Engineer: The target is a bacterial (R)-specific enoyl-CoA hydratase, with this sequence: MTVAAATSWRKLPSFSNFQIGRKHTIARTFTESEVDAFGYLSGDLNPLHMDDEFASHSPFGRRVVHGLLTAAVVSRVHTELTGPGFACVGQELRFLKPVFIGDRITVEVTIVGKKEAKRILIMDTIVRKQRGEAVLSGLSAFKHLRLK

The starting design is a 94-residue minibinder: SEAVRAVFEESVREIKEKYEAALEDVPPDDPEAKEEVKRLYAEKMAAFIAEAEAIMASGLSDEAKESKIITLAGDVINALRRPVFLSKLDKVLD

Modelled complex:
Amino acid sequence: MTVAAATSWRKLPSFSNFQIGRKHTIARTFTESEVDAFGYLSGDLNPLHMDDEFASHSPFGRRVVHGLLTAAVVSRVHTELTGPGFACVGQELRFLKPVFIGDRITVEVTIVGKKEAKRILIMDTIVRKQRGEAVLSGLSAFKHLRLK
Amino acid sequence: SEAVRAVFEESVREIKEKYEAALEDVPPDDPEAKEEVKRLYAEKMAAFIAEAEAIMASGLSDEAKESKIITLAGDVINALRRPVFLSKLDKVLD
């Protein structure tokens, strides 16, 4: 640990540093054990997500990753894009297509608007599979915080 | 190819469906948001068609063409949601 690193997070990024068009992208592939862990952590034990046999009889034919597990990666991308000092004050998500265990997805967040007076960033989210197919889309609002 | 053209036509249909859904989801007391959804649809659909036509005419593989067209369509669909989201957010923030 360096003194510079400890000092730097105590000085939050300025709201003016965040410009429209700024984006951040993460690629992710979910494993069976990660889906299991999310099911137990969240309590969402729906057999569509948790049980191969049940899922094999569903319209999807195999286990589906929890939509909110995919959305948890969106939360990571928000944090990496803004750094500390922002809190979510609104979010809209649409689950467009299933994500299966083993699918490689990319999660991209882009700043598309700013409310200067209220110090709010408006951001797009798009999640795609390898072939470009959109599986999740969304919008979010993040408010710049004041630390005491 | 015929497969790429089918993806393009499906993308156009999906954009239209999501446009109609966005219009219905605009709060009834915000006609400016409704007009903005209409304006964005006209602008973004025209741009999508032009860009998709250029992609279809390119030397890319069919797989790459399909992927690019699907990506562009997703971008349009997300943009159509923006005025609806802002309208609802403003009500919550008041």

How does it sit?

Analyst: Every structure and outcome here is a prediction, with no measurement behind it. The binder lays helix 3 across the target's strands. Its Phe85 covers a patch including Ile122, Leu139 and Ala141, while its Asp75, Arg81, Arg82 and Asp90 form salt bridges with target Arg128, Glu92, Asp124 and Lys115, respectively. On helix 1, binder Lys18 and Asp25 sit near like charges, target Arg94 and Glu92.

Engineer: Is binding preserved, improved, or reduced with arginine in place of binder Asn78?

Analyst: Improved, in the prediction. Asparagine hydrogen-bonds to target Asp124. Arginine makes that a salt bridge and reaches target Ile126 and Ser137, which may outweigh the like charge of nearby Arg128 and some contacts lost elsewhere. This mutant becomes the incumbent, the design that further mutations build on.

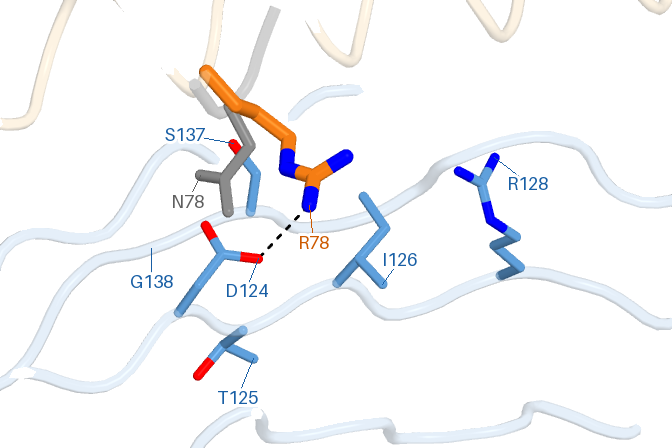
Arginine in place of Asn78 near target Asp124, Ile126 and Arg128, with the old side chain gray, the new one orange and target residues blue. In every panel, a dashed line is a polar contact in that particular model; the discussion ignores those that don't recur across predictions.

Engineer: True or false: serine in place of the incumbent's Arg78 changes binding very little.

Analyst: False; predicted binding deteriorates. Serine only grazes the target around Asp124 and Ile126, and seems too short to replace arginine's salt bridge and packing. Contacts gained with the target's Arg131 loop do not compensate, so Arg78 stays.

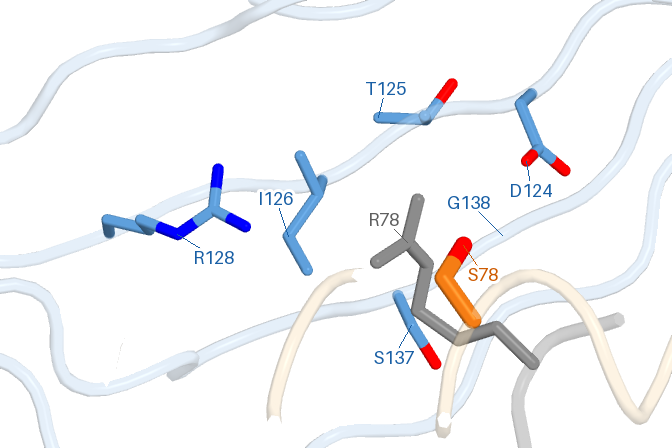
Serine in place of Arg78, near target Asp124, Ile126 and Ser137.

Engineer: Are tryptophan in place of Arg81 and glutamine in place of Phe85 likely to make the binder stickier?

Analyst: Yes, it is predicted to be stickier, and both carry forward. Tryptophan gives up the salt bridge to target Glu92 but lies against Arg94, where arginine faced a like charge. Glutamine trades phenylalanine's broad packing for hydrogen bonds to the target backbone at Glu92 and Ser137, still touching Leu139. The pose shifts, and binder Glu14, Asp25 and Glu66 gain salt bridges to target Lys97, Arg94 and Arg131. Neither mutation can be credited alone.

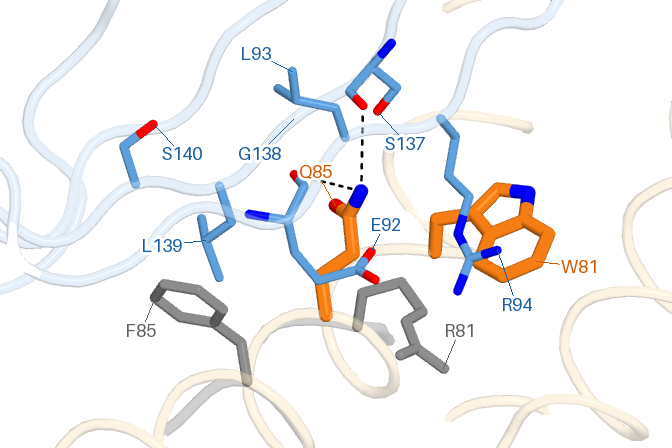
Tryptophan in place of Arg81 and glutamine in place of Phe85, near target Glu92, Arg94, Ser137 and Leu139.

Engineer: What happens to binding with glycine in place of binder Glu66?

Analyst: It is predicted to be preserved. The new salt bridge to target Arg131 disappears, suggesting that this pairing contributes little. The incumbent keeps Glu66.

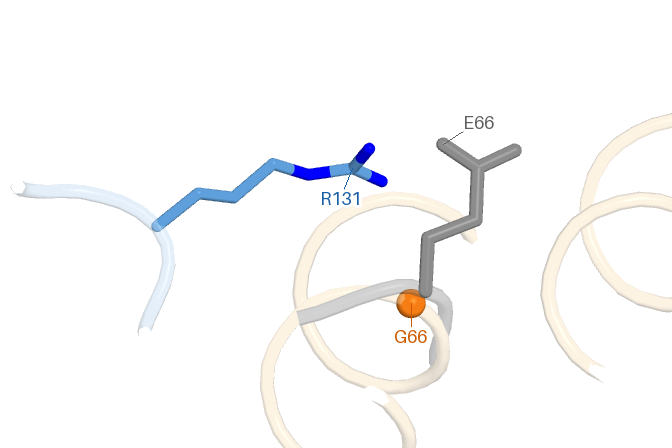
Glycine in place of Glu66, near target Arg131.

Engineer: True or false: asparagine in place of binder Arg78, with methionine in place of Leu86, makes little difference.

Analyst: False; modelled binding improves. In the shifted pose, asparagine hydrogen-bonds to target Asp124 and Ser137 and still touches Ile126, giving up the salt bridge but removing a positive charge beside Arg128. Methionine keeps leucine's contact with target Leu139 and adds the hydrophobic Ile122. Either mutation could be responsible, and both join the incumbent.

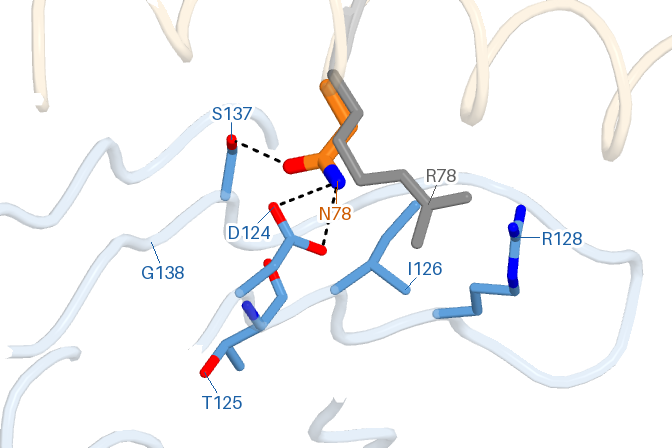
Asparagine in place of Arg78, near target Asp124, Ile126 and Ser137.

Engineer: Is histidine in place of Lys18 likely to make the binder stickier?

Analyst: Yes, stickier by prediction, and His18 is kept. Lysine on helix 1 rests against target Leu96, whereas histidine hardly reaches it. The contacts do not explain the gain.

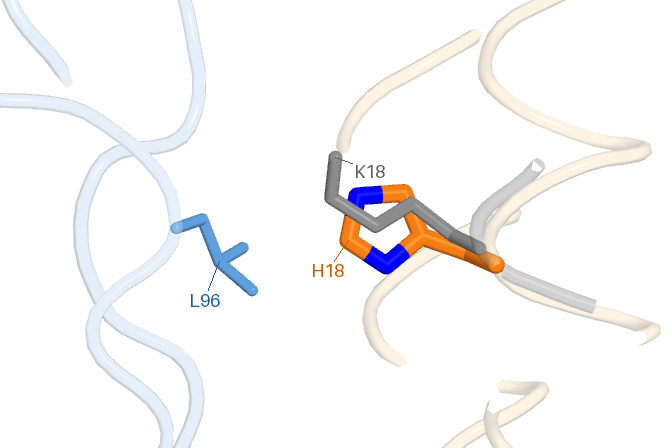
Histidine in place of Lys18, near target Leu96.

Engineer: Does leucine in place of binder Ile77 preserve, improve, or reduce binding?

Analyst: It is expected to preserve it. These similar hydrophobic side chains both just brush target Leu96. A salt bridge appears elsewhere, between binder Asp94 and target Lys118, without evident benefit. Ile77 stays.

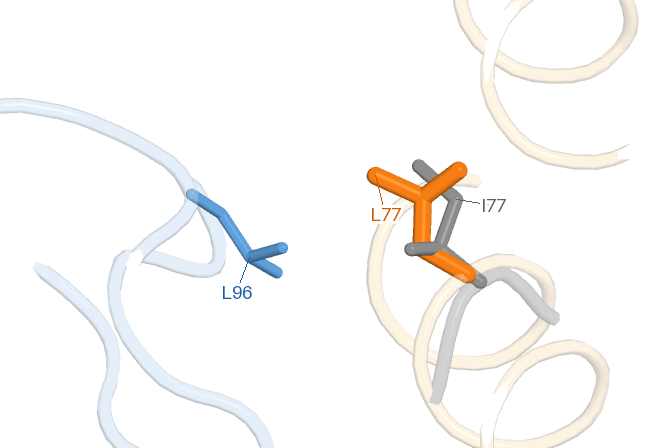
Leucine in place of Ile77, near target Leu96.

Engineer: True or false: glutamate in place of binder Ala57 changes binding very little.

Analyst: True, as modelled. This position is on helix 2, where neither side chain makes lasting contact with the target. The incumbent is unchanged.

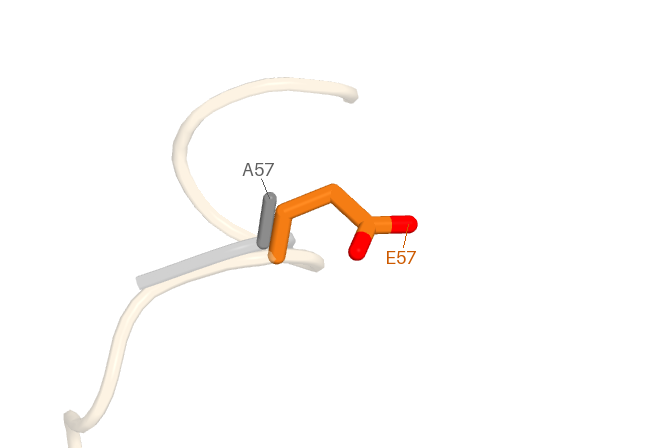
Glutamate in place of Ala57, with no target residue close enough to show.

Engineer: Would histidine in place of Arg82 make the binder stickier?

Analyst: No, predicted binding is about the same. Arginine forms a salt bridge with target Asp124 and lies against Val112 and Leu139, while histidine retains only the Leu139 contact. Arginine's extra interactions appear dispensable, though it remains in the incumbent.

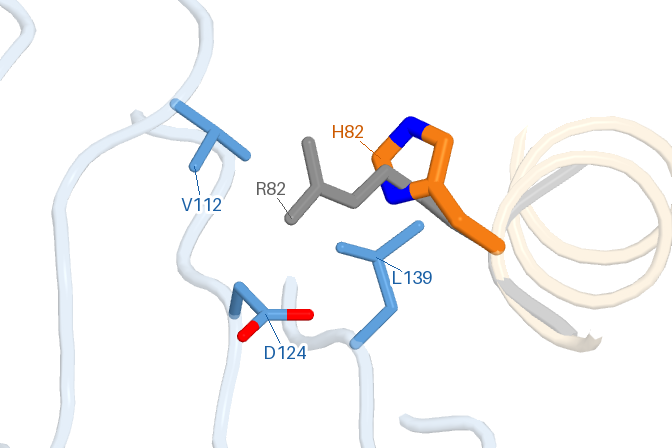
Histidine in place of Arg82, near target Val112, Asp124 and Leu139.

Engineer: How does the binder fare with threonine in place of Trp81 and valine in place of Asp90?

Analyst: Its computed binding is reduced. Threonine still touches target Arg94 and adds a hydrogen bond to Ser137, but lacks the broad ring that suits an arginine's flat face. Valine loses aspartate's salt bridge to target Lys115 and finds no stable replacement. Either loss could matter, and neither mutation is kept.

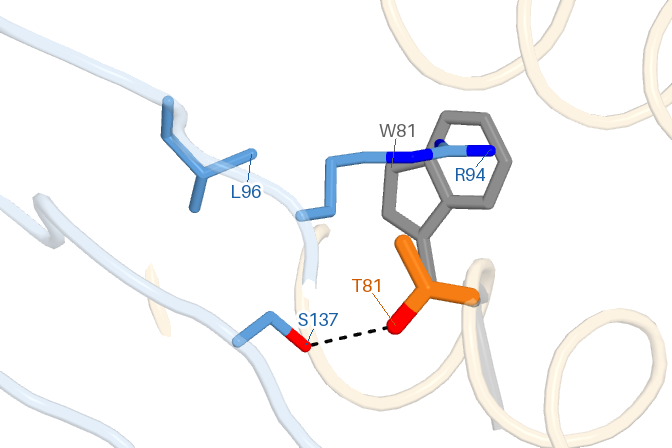
Threonine in place of Trp81, near target Arg94, Leu96 and Ser137.

Engineer: True or false: methionine in place of binder Asp25, with glutamate in place of Gln85, leaves binding much as it is.

Analyst: False; binding is predicted to weaken. Methionine forfeits the salt bridge to target Arg94. Glutamate fits against the same residues as glutamine, but loses the hydrogen bond to the backbone of target Ser137 and brings negative charge near Asp124. Both mutations look unfavorable, though their effects cannot be separated. The incumbent stands.

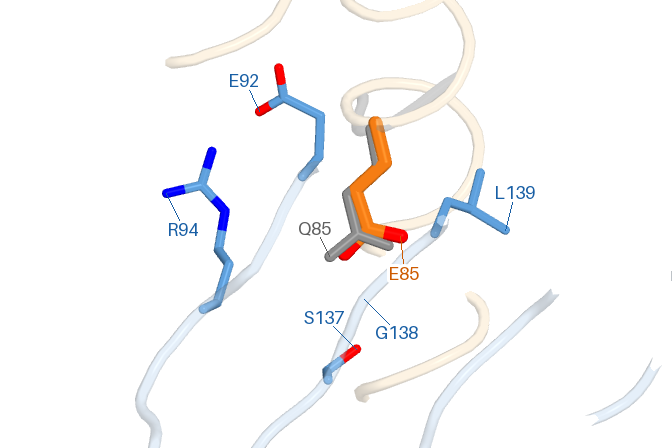
Glutamate in place of Gln85, near target Glu92, Ser137 and Leu139.

Engineer: Is glutamate in place of Asp75 likely to make the binder stickier?

Analyst: No, the prediction is essentially unchanged. Either acid pairs with target Arg128, so the site seems to tolerate the extra length, although binder Thr71 loses its backbone hydrogen bond to that arginine. Asp75 stays.

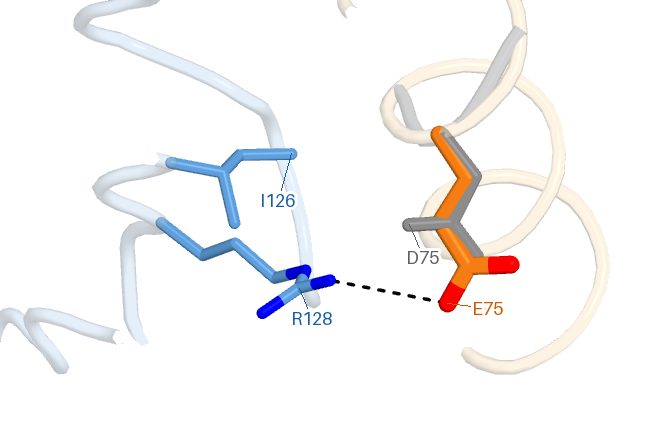
Glutamate in place of Asp75, near target Ile126 and Arg128.

Engineer: Is binding preserved, improved, or reduced with glutamate in place of binder Arg39?

Analyst: Preserved, as computed. Neither residue engages the target from this spot on helix 2, which probably explains why reversing the charge matters so little. The incumbent keeps Arg39.

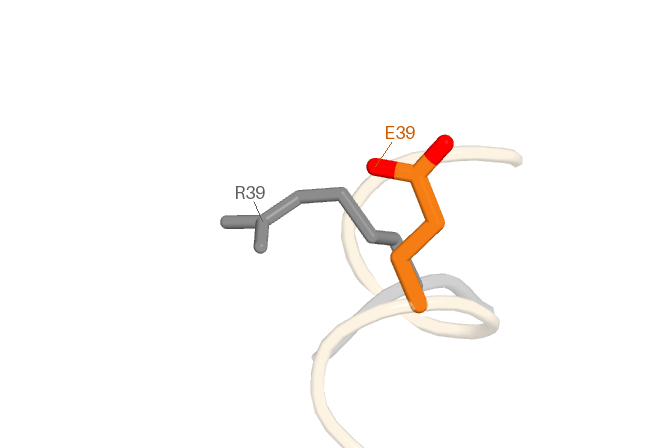
Glutamate in place of Arg39, with no target residue close enough to show.

Engineer: True or false: methionine in place of binder Ile77 has little effect.

Analyst: True, according to the prediction. Isoleucine's faint contact with target Leu96 disappears, while binder His18 settles against that leucine. Position 77 again looks peripheral, and the mutation is not kept.

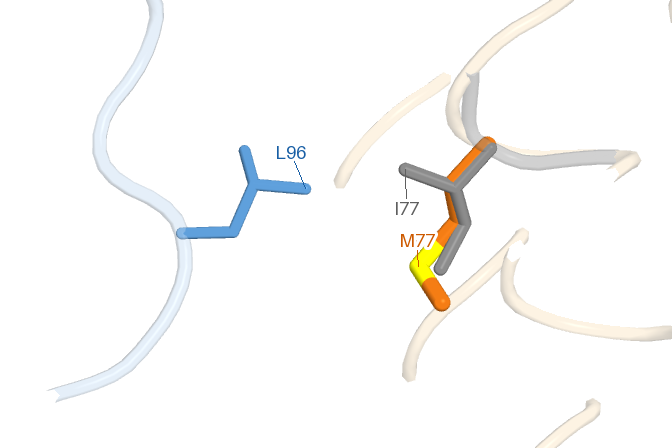
Methionine in place of Ile77, near target Leu96.

Engineer: Would tyrosine in place of Lys88 and threonine in place of Leu89 make the binder stickier?

Analyst: No, it is expected to be less sticky. Tyrosine removes a like charge near target Arg94 but loses most of lysine's contact with Glu92. Leucine covers target Gly90, Gln91 and the stretch from Leu139 to Ala141, whereas the smaller, more polar threonine only skims the surface. That lost packing is a plausible cause, but the pair does not isolate it. Both are dropped.

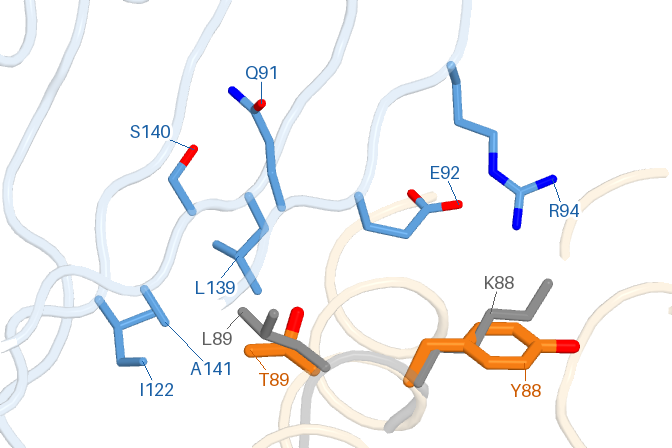
Tyrosine in place of Lys88 and threonine in place of Leu89, near target Glu92, Arg94, Leu139 and Ala141.

Engineer: What does phenylalanine in place of binder Ser67 do to binding?

Analyst: Modelled binding is preserved. Serine's hydrogen bond to the backbone of target Arg131 gives way to a ring lying against Arg131 and Gly132, apparently an even trade on this loop. Ser67 stays.

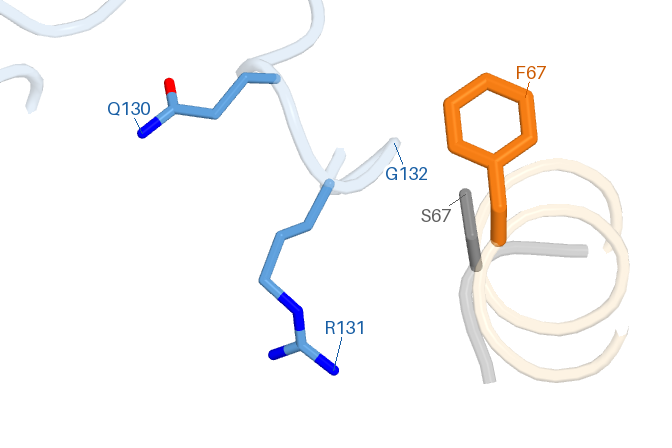
Phenylalanine in place of Ser67, near target Gln130, Arg131 and Gly132.

Engineer: True or false: methionine in place of binder Lys88 changes binding very little.

Analyst: True, in the prediction. Methionine keeps the contact with target Glu92 and removes the like charge near Arg94, suggesting that charge here has little net effect. The incumbent retains Lys88.

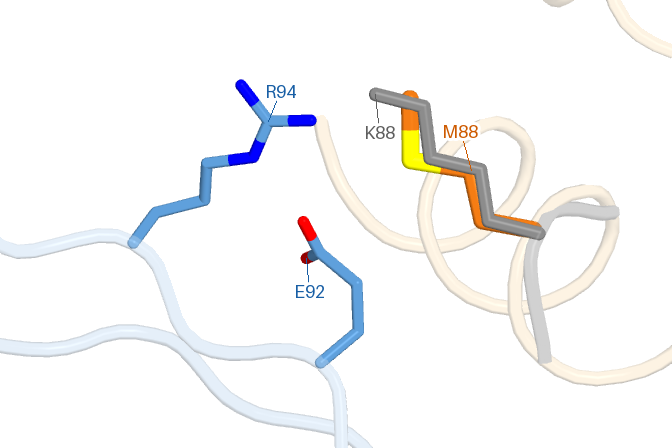
Methionine in place of Lys88, near target Glu92 and Arg94.

Engineer: Is phenylalanine in place of Leu89 likely to make the binder stickier?

Analyst: No, it is predicted to be far less sticky. The ring touches much of leucine's patch but exchanges target Ala141 for Glu92. Binder Arg82 also loses contact with target Leu139, and binder Leu93 with target Val89. The rigid, bulkier ring may keep the helix from seating closely. Leu89 stays.

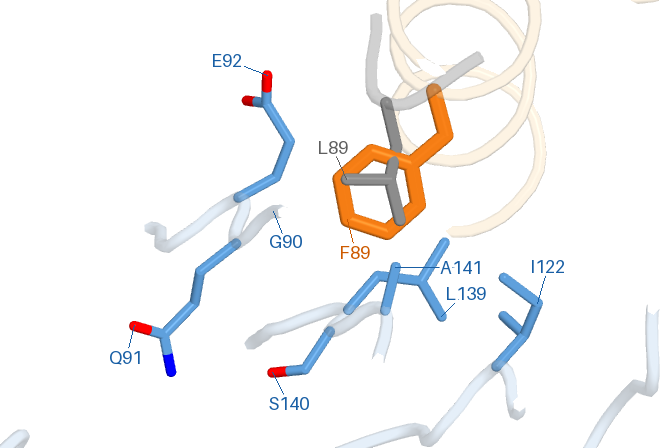
Phenylalanine in place of Leu89, near target Gly90, Glu92, Leu139 and Ala141.

Engineer: Which design comes out best overall?

Analyst: The incumbent carrying His18, Trp81, Gln85 and Met86, with position 78 back to its original asparagine. Its predicted binding is far better than the starting design's, and its interface is modelled with confidence. Its sequence is: SEAVRAVFEESVREIKEHYEAALEDVPPDDPEAKEEVKRLYAEKMAAFIAEAEAIMASGLSDEAKESKIITLAGDVINALWRPVQMSKLDKVLD

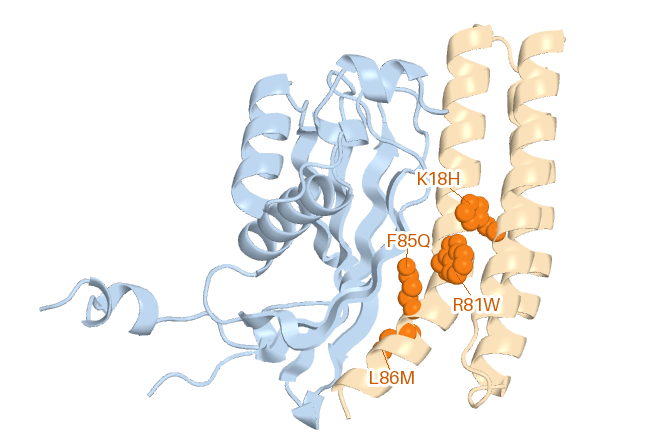
The whole final complex, with the target pale blue, the binder pale orange and side chains that differ from the start as orange spheres.

Engineer: What does this target want from a binder?

Analyst: The predictions favor a helix lying across its strands, with aliphatic side chains on the hydrophobic patch around target Ile122, Leu139 and Ala141. Binder Leu89 is the clearest case, flanked by Met86 and Leu93. Nearby, they favor neutral hydrogen-bonding groups, with binder Gln85 meeting the target backbone at Ser137 and binder Asn78 reaching target Asp124 and Ser137, plus an aromatic ring at binder position 81 against target Arg94. The choices at 78, 81, 85 and 86 arrive in pairs, so their individual worth is uncertain. Histidine is favored over lysine at binder position 18, for no clear structural reason.

Around that center, binder acids at 25, 75 and 90 complement target Arg94, Arg128 and Lys115, though none is shown to be essential alone. Binder positions 66, 67, 77, 82 and 88 tolerate the single mutations tried, as do 39 and 57 on helix 2.

The predictions disfavor serine at binder position 78 and the paired mutations that remove Trp81 and Asp90, replace Lys88 and Leu89, or make position 85 acidic while removing Asp25. Above all, they disfavor a bulky phenylalanine where binder Leu89 fits against the strands.